A lysine partway along a helix is the landmark of this site, with polar residues on one side of it and a hydrophobic patch on the other. It belongs to a plasmid stabilization protein from the Parcubacteria group (possibly a single domain of it), and the binder is a 118-residue nanobody.

Target: MDRVTKFLNKLSQKERNVIKEVLEKVKFGNIAKLDIKKLKGLDNCFRIRKGEIRIIYRIDENKEVFLLSIERKNDNTYKFL

Starting nanobody: QVQLVETGGGLVQPGGSLKLSCAASGSSIRNYDVGWYRQAPGKQRELVATMSPIGGIDSEDSVKGRFTISRDNAKNTVYLQMNSLKPEDTAVYYCNAYPLGYRVDSYWGQGTQVTVSS

Backbone model:
């Protein structure tokens, strides 16, 4: 089981629903209200902050969104990026 | 690709019950978050109940104790048992399947009308 799936399985369903909403907004370009930062040194990788959750994703040339990392703010979110 | 088709809506009196079904085709929804949402006229679509692949459930407070989401992975189908229906439950009910994980996708049905009226 990969690290993202392990983290998602520990979340409450309310938390999963919040993440779903955020990722749908990213996929459809409705990002004006989202707290997004482009990550330095990585092509097309971004971090979203939503409450205590930190999400790192990548967008490829086909505009597909890939979830790379998800952790709570007190975790070592960036240690492998 | 996943296609979702809702059935089971209709006209029911207050206090009555309905069971909605959402048949999925194209791919298995075993590893998807699944859910029911509703939209009343003039209102935004709202979450009713959702379920993770491992059985975690979230429900809107106004339906807790009255509505029960379930799924049957062998039939590739999601259900919503609605009891003690109220006029405020009148809405179009939409089924949703969402594989939360590596790839970001989301699938919606076309909806089924539920009307609770005397």
């Amino acid at each position: 089981m990969d690290r993202v799936t392990k983290f998602l399985n520990k979340l409450s369903q309310k938390e999963r629903n919040v993440i779903k909403e955020v990722l749908e907004k990213v996929k459809f370009g409705n990002i004006a209200k989202l707290d997004i930062k482009k990550l330095k040194g990585l092509d097309n990788c971004f971090r979203i902050r939503k409450g205590e959750i930190r999400i790192i994703y990548r967008i490829d040339e086909n505009k597909e969104v890939f979830l790379l990392s998800i952790e709570r703010k007190n975790d070592n979110t960036y240690k492998f990026l | 690709q996943v296609q979702l088709v809702e059935t089971g809506g209709g006209l029911v009196q207050p206090g009555g019950s309905l069971k909605l079904s959402c048949a999925a085709s194209g791919s298995s929804i075993r590893n998807y978050d699944v859910g029911w949402y509703r939209q009343a006229p003039g209102k935004q679509r709202e979450l009713v109940a959702t379920m993770s692949p491992i059985g975690g459930i979230d429900s809107e407070d106004s339906v807790k104790g009255r509505f029960t989401i379930s799924r049957d992975n062998a039939k590739n189908t999601v259900y919503l048992q609605m009891n003690s229906l109220k006029p405020e439950d009148t809405a179009v009910y939409y089924c949703n399947a969402y594989p939360l994980g590596y790839r970001v996708d989301s699938y919606w049905g076309q909806g089924t009308q539920v009307t609770v009226s005397s």

Every structure here, and every gain, loss or tie in binding, is a computational estimate rather than a measurement. Positions are numbered sequentially along each chain, not by an antibody scheme.

That lysine is target K20. The nanobody's CDR1 and CDR2 face target Q13, K14, R16 and N17, while CDR3 runs across the helix to the strand holding target V65, F66 and L67.

## Variant 1: positions 100 and 101

The edits are L to F at position 100 and G to S at position 101. Binder L100 rests on target L8, R16 and I19, while G101 grazes target L8 and L67.

Think of this pair as a predicted upgrade to binding, and both edits carry forward. F100 keeps the leucine's contacts and adds target K20, whereas S101 only brushes target L67. The larger ring may fill the hydrophobic patch more completely.

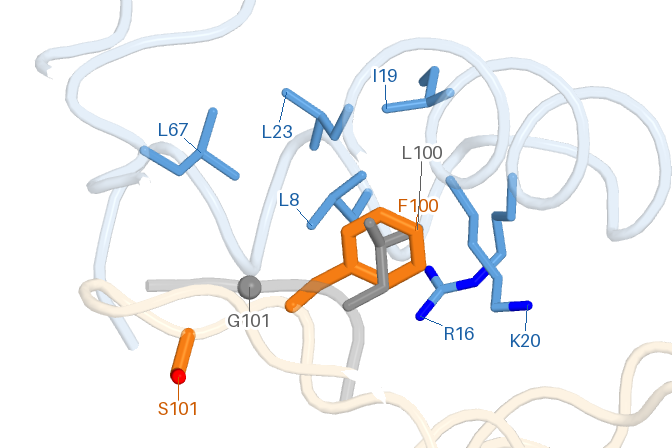
L to F at 100 and G to S at 101 near target L8, R16, I19, K20 and L67, with old side chains gray, new ones orange and target residues blue. Each close-up shows one of several predicted models, with close polar atoms joined by dashes; the discussion ignores those that don't recur across predictions.

## Variant 2: positions 56 and 100

Next come G to N at position 56 and F to L at position 100. G56 skims target Q13, and F100 lies against target L8, R16, I19 and K20.

This variant is predicted to bind much less strongly, so it is dropped. N56 adds no real contact, and L100 loses target I19. Target K20 also trades its hydrogen bonds with binder Y37 and N96 for a salt bridge with binder D33, suggesting that the ring helps position it.

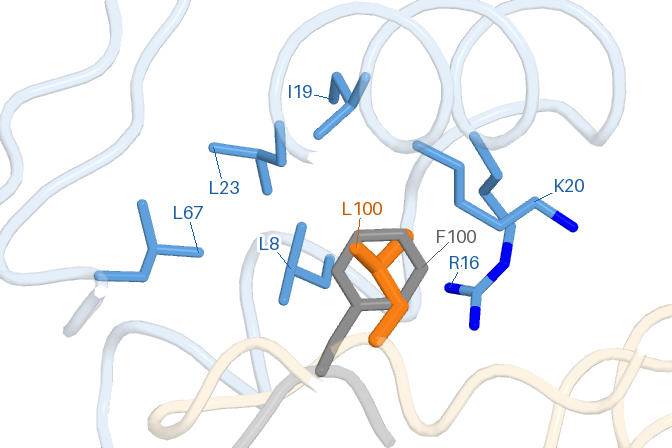
F to L at 100, with target L8, R16, I19 and K20.

## Variant 3: positions 102 and 106

Here it is Y to M at position 102 and S to V at position 106. Y102 sits on target F66 and pairs backbones with target L67. S106 hydrogen-bonds to target E24.

In predicted binding, the advantage goes to the best design so far, which stays. M102 preserves both contacts, but V106 can only lean against target E24. Losing a hydroxyl beside that carboxylate could be the cost, as could losing the aromatic ring.

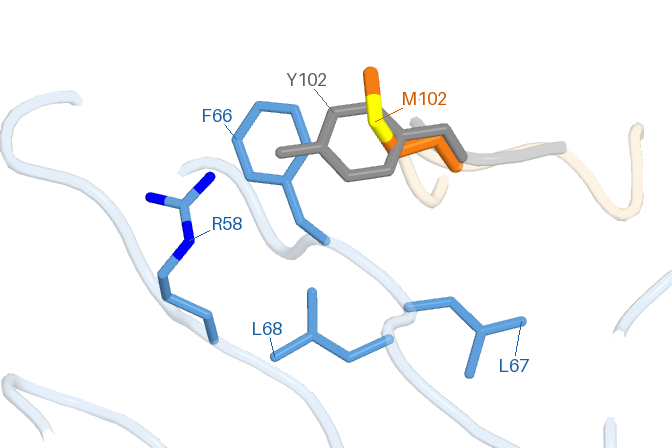
Y to M at 102, with target R58, F66, L67 and L68.

## Variant 4: positions 33 and 50

This one combines D to I at position 33 with T to A at position 50. D33 forms a salt bridge with target R16 and a hydrogen bond with Q13. T50 hydrogen-bonds to target Q13 and N17.

Think of it as a large predicted downgrade, with neither edit kept. No reliable binding pose emerges. Neither new side chain can hydrogen-bond, which plausibly leaves this polar end of the helix short of partners.

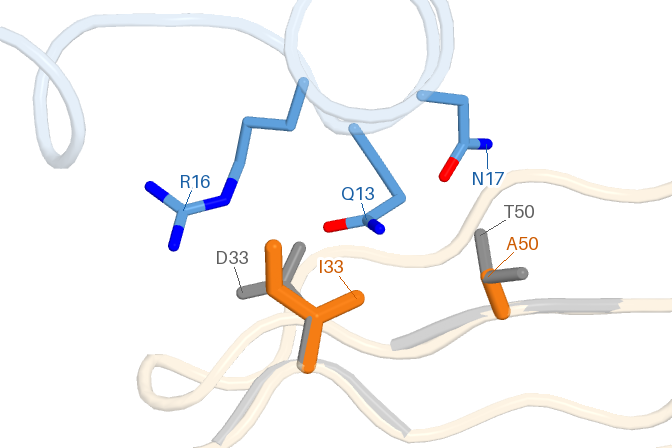
D to I at 33 and T to A at 50, overlaid on the earlier pose beside target Q13, R16 and N17.

## Variant 5: positions 56 and 106

The edits are G to I at position 56, at the fringe of target Q13, and S to G at position 106, which hydrogen-bonds to target E24.

The variant is expected to bind far less strongly and is discarded. Its placement is uncertain, so contacts cannot explain the result. Glycine does remove the hydroxyl and may loosen CDR3.

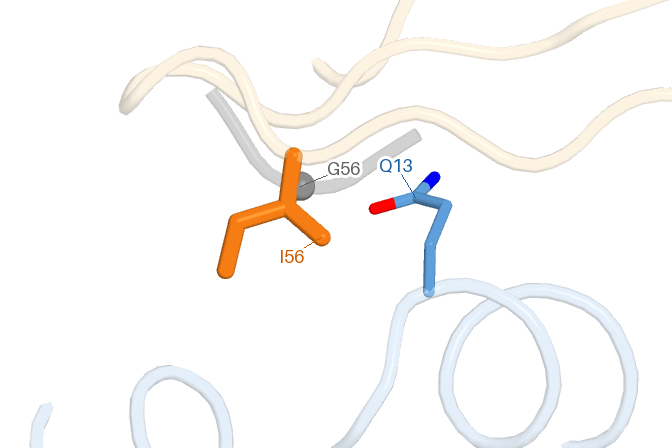
G to I at 56, with target Q13.

## Variant 6: positions 56 and 102

G to I at position 56 now comes with Y to D at position 102. G56 grazes target Q13, while Y102 holds target F66 and the L67 backbone.

Against the best design so far, the variant loses heavily on predicted binding and is set aside. I56 settles against target Q13, but D102 hardly reaches the strand, and the backbone pairing disappears. A short, charged side chain seems a poor neighbor for target F66.

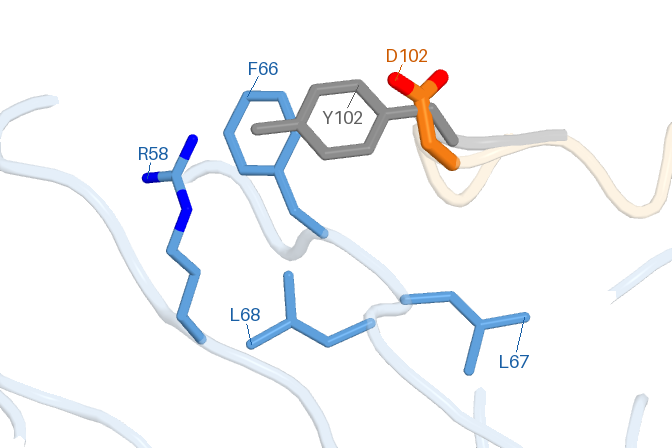
Y to D at 102, with target R58, F66, L67 and L68.

## Variant 7: position 100

The only edit is F to L at position 100, where the ring touches target L8, R16, I19 and K20.

Count this as a major downgrade to modelled binding, so F100 stays. Once more target I19 is lost and K20 switches from binder Y37 and N96 to D33. This isolates the value of phenylalanine, and shows that variant 2 can be explained without its asparagine.

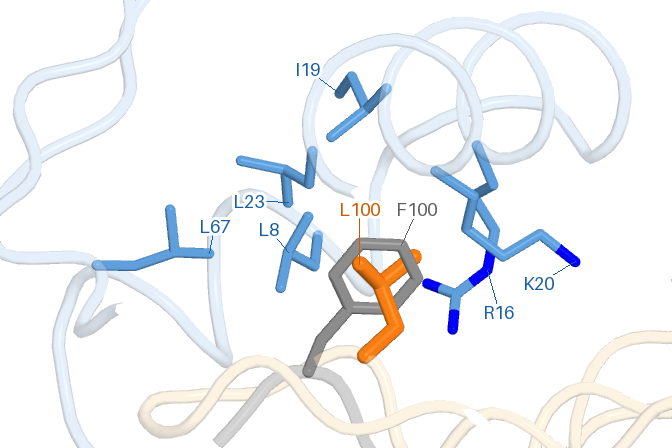
F to L at 100, with target L8, R16, I19, K20 and L23.

## Variant 8: positions 98 and 102

Now we have Y to R at position 98 and Y to I at position 102. Y98 lies across target K20 and E24, and Y102 meets target F66 and L67.

This variant is expected to bind much more weakly and goes no further. The model cannot place it with confidence. Arginine would bring positive charge next to target K20, and both rings are gone, so there are several suspects.

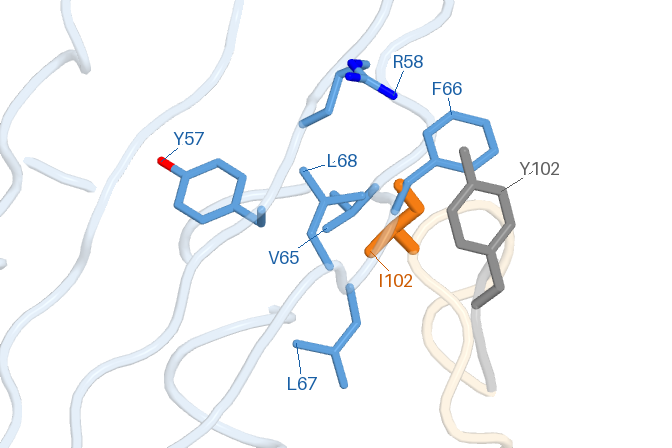
Y to I at 102, overlaid on the earlier pose beside target R58, F66 and L67.

## Variant 9: positions 58 and 98

The edits are D to G at position 58 and Y to W at position 98. Binder D58 salt-bridges target K14, hydrogen-bonds to N17 and rests on Q13. Y98 covers target K20 and E24.

Predicted binding strongly favors the best design so far, which is retained. G58 gives up the polar contacts, W98 exchanges target E24 for L23, and binder F100 loses target K20. Both the missing charge and crowding by tryptophan could contribute.

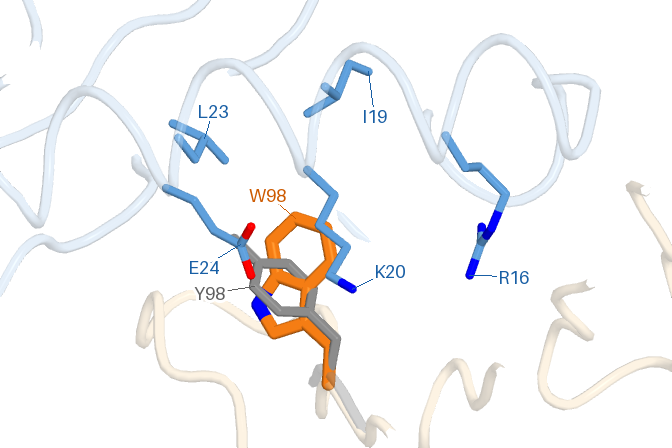
Y to W at 98, with target K20, L23 and E24.

## Variant 10: position 56

This is a single edit, G to L at position 56, where glycine just brushes target Q13.

Think of it as an upgrade to computed binding, and L56 carries forward. The leucine only grazes target L11 and Q13, so contacts explain little. It may shield the rim of the interface or steady CDR2.

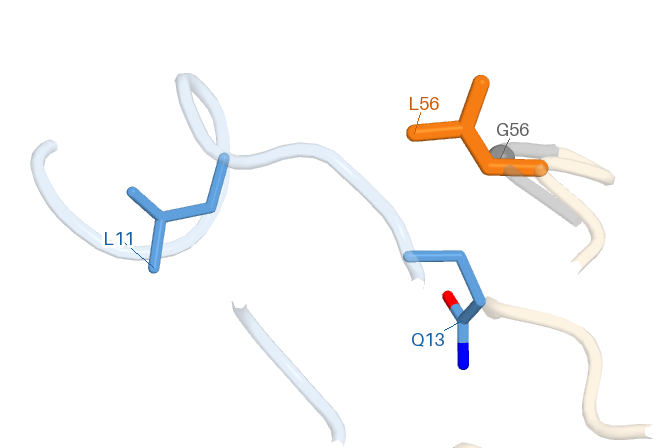
G to L at 56, with target L11 and Q13.

## Variant 11: positions 57 and 101

Next are I to Q at position 57 and S to M at position 101. The old residues only skim target Q13 and L67, respectively.

The variant is predicted to bind less strongly and is not kept. Both new side chains remain peripheral, but hydrogen bonds disappear between binder D58 and target N17, and between binder W108 and target E24. That suggests an indirect shift in the fit.

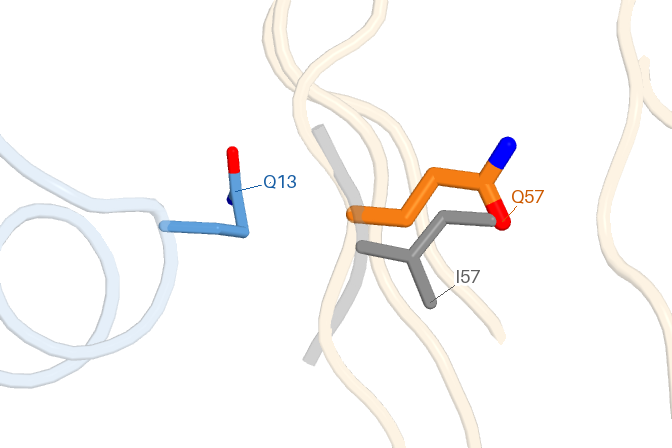
I to Q at 57, with target Q13.

## Variant 12: positions 96 and 100

Here N to Q at position 96 joins F to Y at position 100. N96 hydrogen-bonds to target K20, and F100 occupies the patch around target L8 and I19.

The best design so far wins by a wide predicted margin and stays. No trustworthy pose is found. Glutamine may overshoot the lysine, or tyrosine may bury a hydroxyl without a partner.

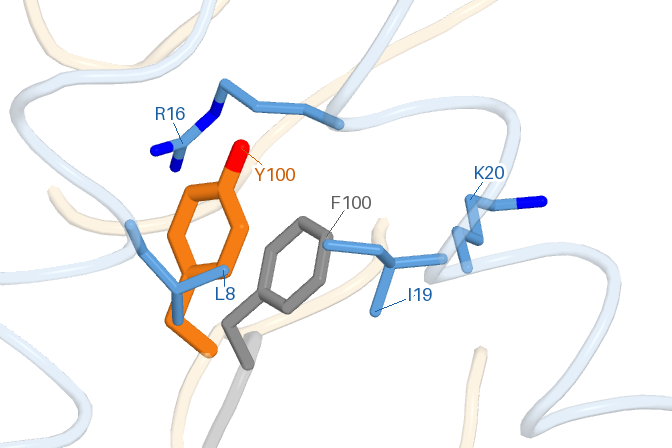
F to Y at 100, overlaid on the earlier pose beside target L8, R16, I19 and K20.

## Variant 13: positions 52 and 102

The edits are S to T at position 52 and Y to L at position 102. S52 tucks against target R16, with a backbone hydrogen bond involving Q13. Besides holding target F66 and L67, Y102 now hydrogen-bonds to target R58.

Read this as a steep predicted downgrade, and both edits are dropped. The pose is unresolved. Leucine cannot make tyrosine's side-chain hydrogen bond, and threonine's extra methyl might crowd the helix.

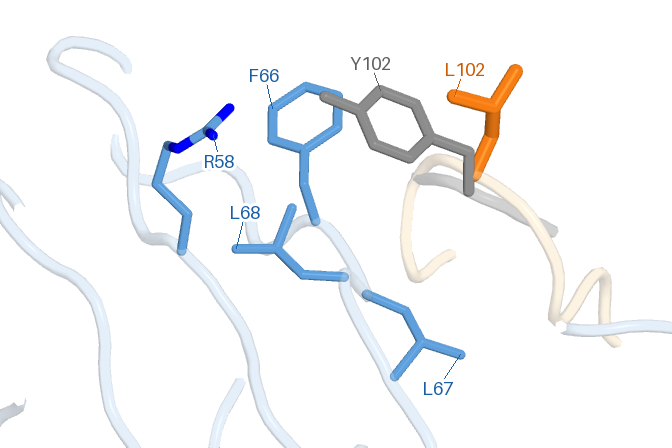
Y to L at 102, with target R58, F66, L67 and L68.

## Variant 14: positions 33 and 58

This pairs D to E at position 33 with D to T at position 58. These aspartates salt-bridge target R16 and K14, respectively.

The variant is computed to bind far less strongly and is left behind, with no dependable pose. One carboxylate is removed and the other is extended, so charge, reach or both may matter.

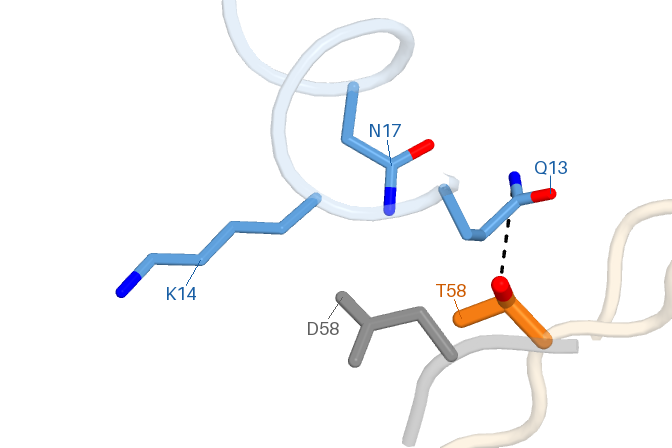
D to T at 58, with target Q13, K14 and N17.

## Variant 15: positions 33 and 105

The edits are D to N at position 33 and D to G at position 105. D33 engages target Q13 and R16. D105 salt-bridges target K27 but also sits near the like charge of target E64.

On predicted binding, the best design so far is well ahead and remains. The docking is doubtful, but any relief near target E64 seems not to repay the loss of acidic partners for R16 and K27.

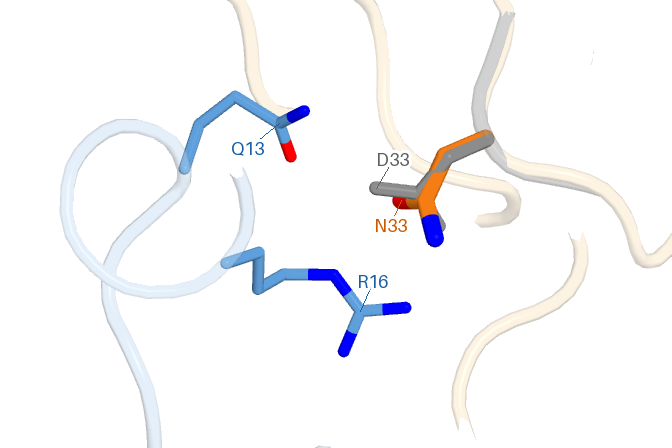
D to N at 33, overlaid on the earlier pose beside target Q13 and R16.

## Variant 16: positions 56 and 100

Next is L to I at position 56 with F to N at position 100. L56 brushes target L11 and Q13, while F100 contacts target L8, R16, I19 and K20.

Think of this as a large downgrade in expected binding, so it is dropped. No convincing complex forms in the model. Small, polar asparagine probably cannot fill the hydrophobic patch, though isoleucine may also contribute.

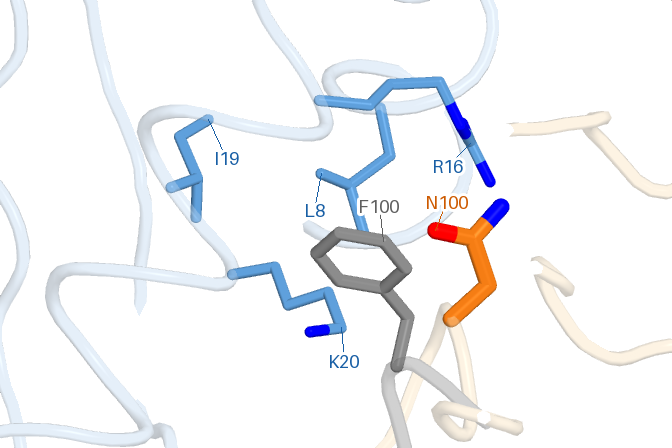
F to N at 100, overlaid on the earlier pose beside target L8, R16, I19 and K20.

## Variant 17: positions 52 and 102

Here we have S to K at position 52 and Y to W at position 102. S52 adjoins target Q13 and R16, and Y102 touches target R58, F66 and L67.

This variant is predicted to bind much more weakly and is discarded. Its pose is unreliable. Lysine beside target R16 could repel, and tryptophan may fit the strand poorly.

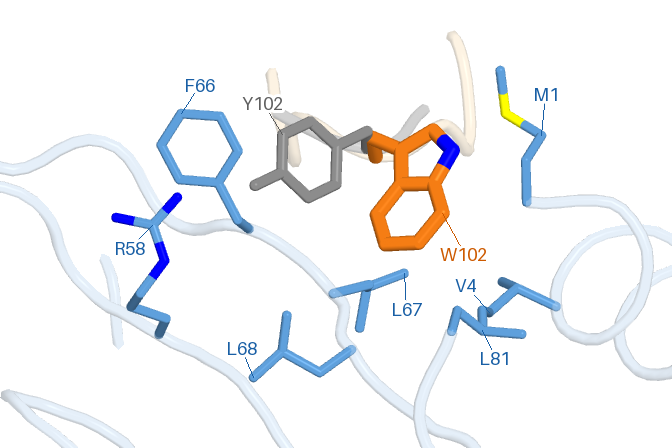
Y to W at 102, with target R58, F66, L67 and L68.

## Variant 18: positions 54 and 98

The edits are I to T at position 54 and Y to F at position 98. At this stage I54 has no lasting target contact, and Y98 rests only on target K20.

Against the best design so far, the variant takes a large predicted advantage, and both edits carry forward. F98 spans target K20, L23 and E24. Binder L56, F100 and S106 gain contact with target S12, L23 and F28, respectively. Shedding the hydroxyl may let the ring sit closer, although T54, still out of contact, could help indirectly.

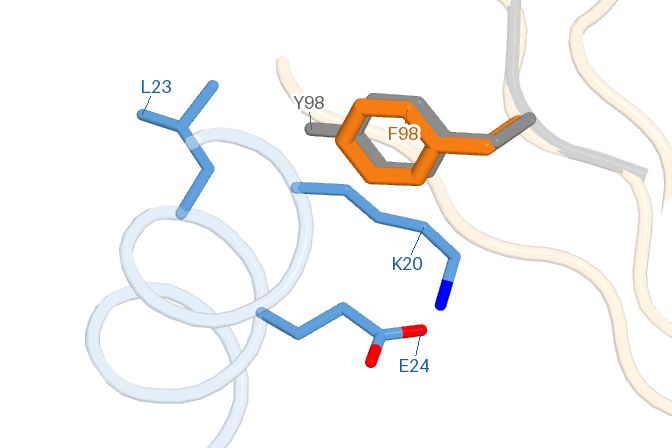
Y to F at 98, with target K20, L23 and E24.

## Variant 19: positions 53 and 104

This combines P to W at position 53 with V to W at position 104. P53 grazes target R16. V104 nestles among target L23, K27 and V65, hydrogen-bonding through its backbone to the latter two.

Consider it a major predicted downgrade, with neither edit kept. W53 hydrogen-bonds to target N9 and W104 reaches target L67. However, binder N96 loses target K20, F98 loses target E24 and F100 loses target L23. The added bulk probably displaces the center of the interface.

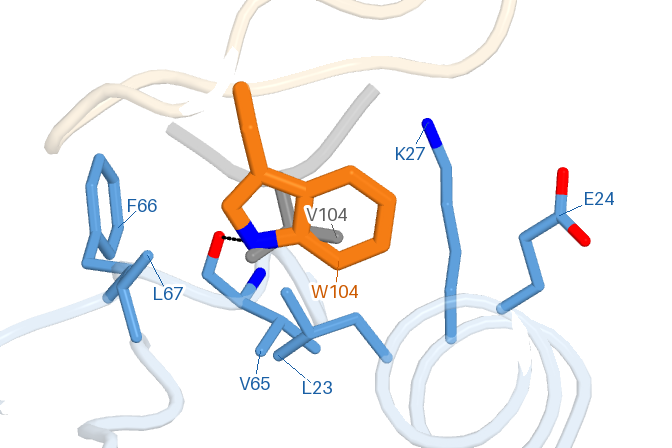
V to W at 104, with target L23, K27, V65 and L67.

## What this target wants

The best design overall is variant 18, which has a confidently modelled interface and is predicted to bind far more strongly than the start. It carries I to T at position 54, G to L at 56, Y to F at 98, L to F at 100 and G to S at 101.

Final nanobody: QVQLVETGGGLVQPGGSLKLSCAASGSSIRNYDVGWYRQAPGKQRELVATMSPTGLIDSEDSVKGRFTISRDNAKNTVYLQMNSLKPEDTAVYYCNAFPFSYRVDSYWGQGTQVTVSS

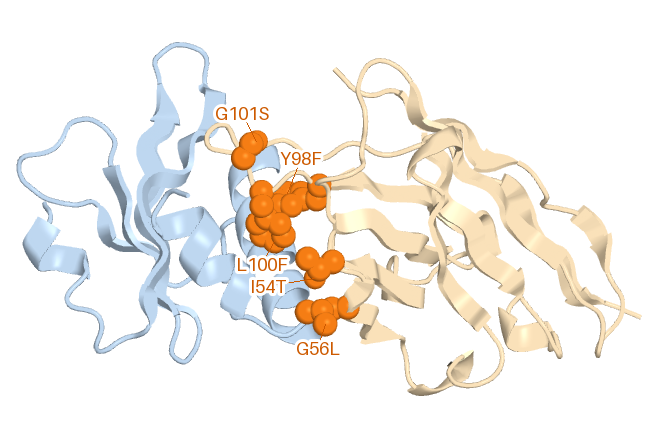
The final complex, with the target pale blue, the binder pale orange and side chains that differ from the start as orange spheres.

The predictions favor phenylalanine at binder positions 98 and 100, covering target L8, I19, L23 and the stem of K20, while binder Y37 and N96 hydrogen-bond to that lysine. Along the target strand, they favor tyrosine at 102 and a compact valine at 104, both pairing backbones with it. Leucine suits the rim at 56.

Around this core, they favor aspartates at 33, 58 and 105 facing target R16, K14 and K27, and small hydroxyl-bearing side chains at 50, 52 and 106. Only F100 and L56 are tested in isolation, so the other preferences are less certain.

The predictions argue against shrinking position 100, removing polar partners from the helix, placing positive charge beside target R16 or K20, and adding bulk that gains peripheral contacts at the expense of those around target K20 and L23.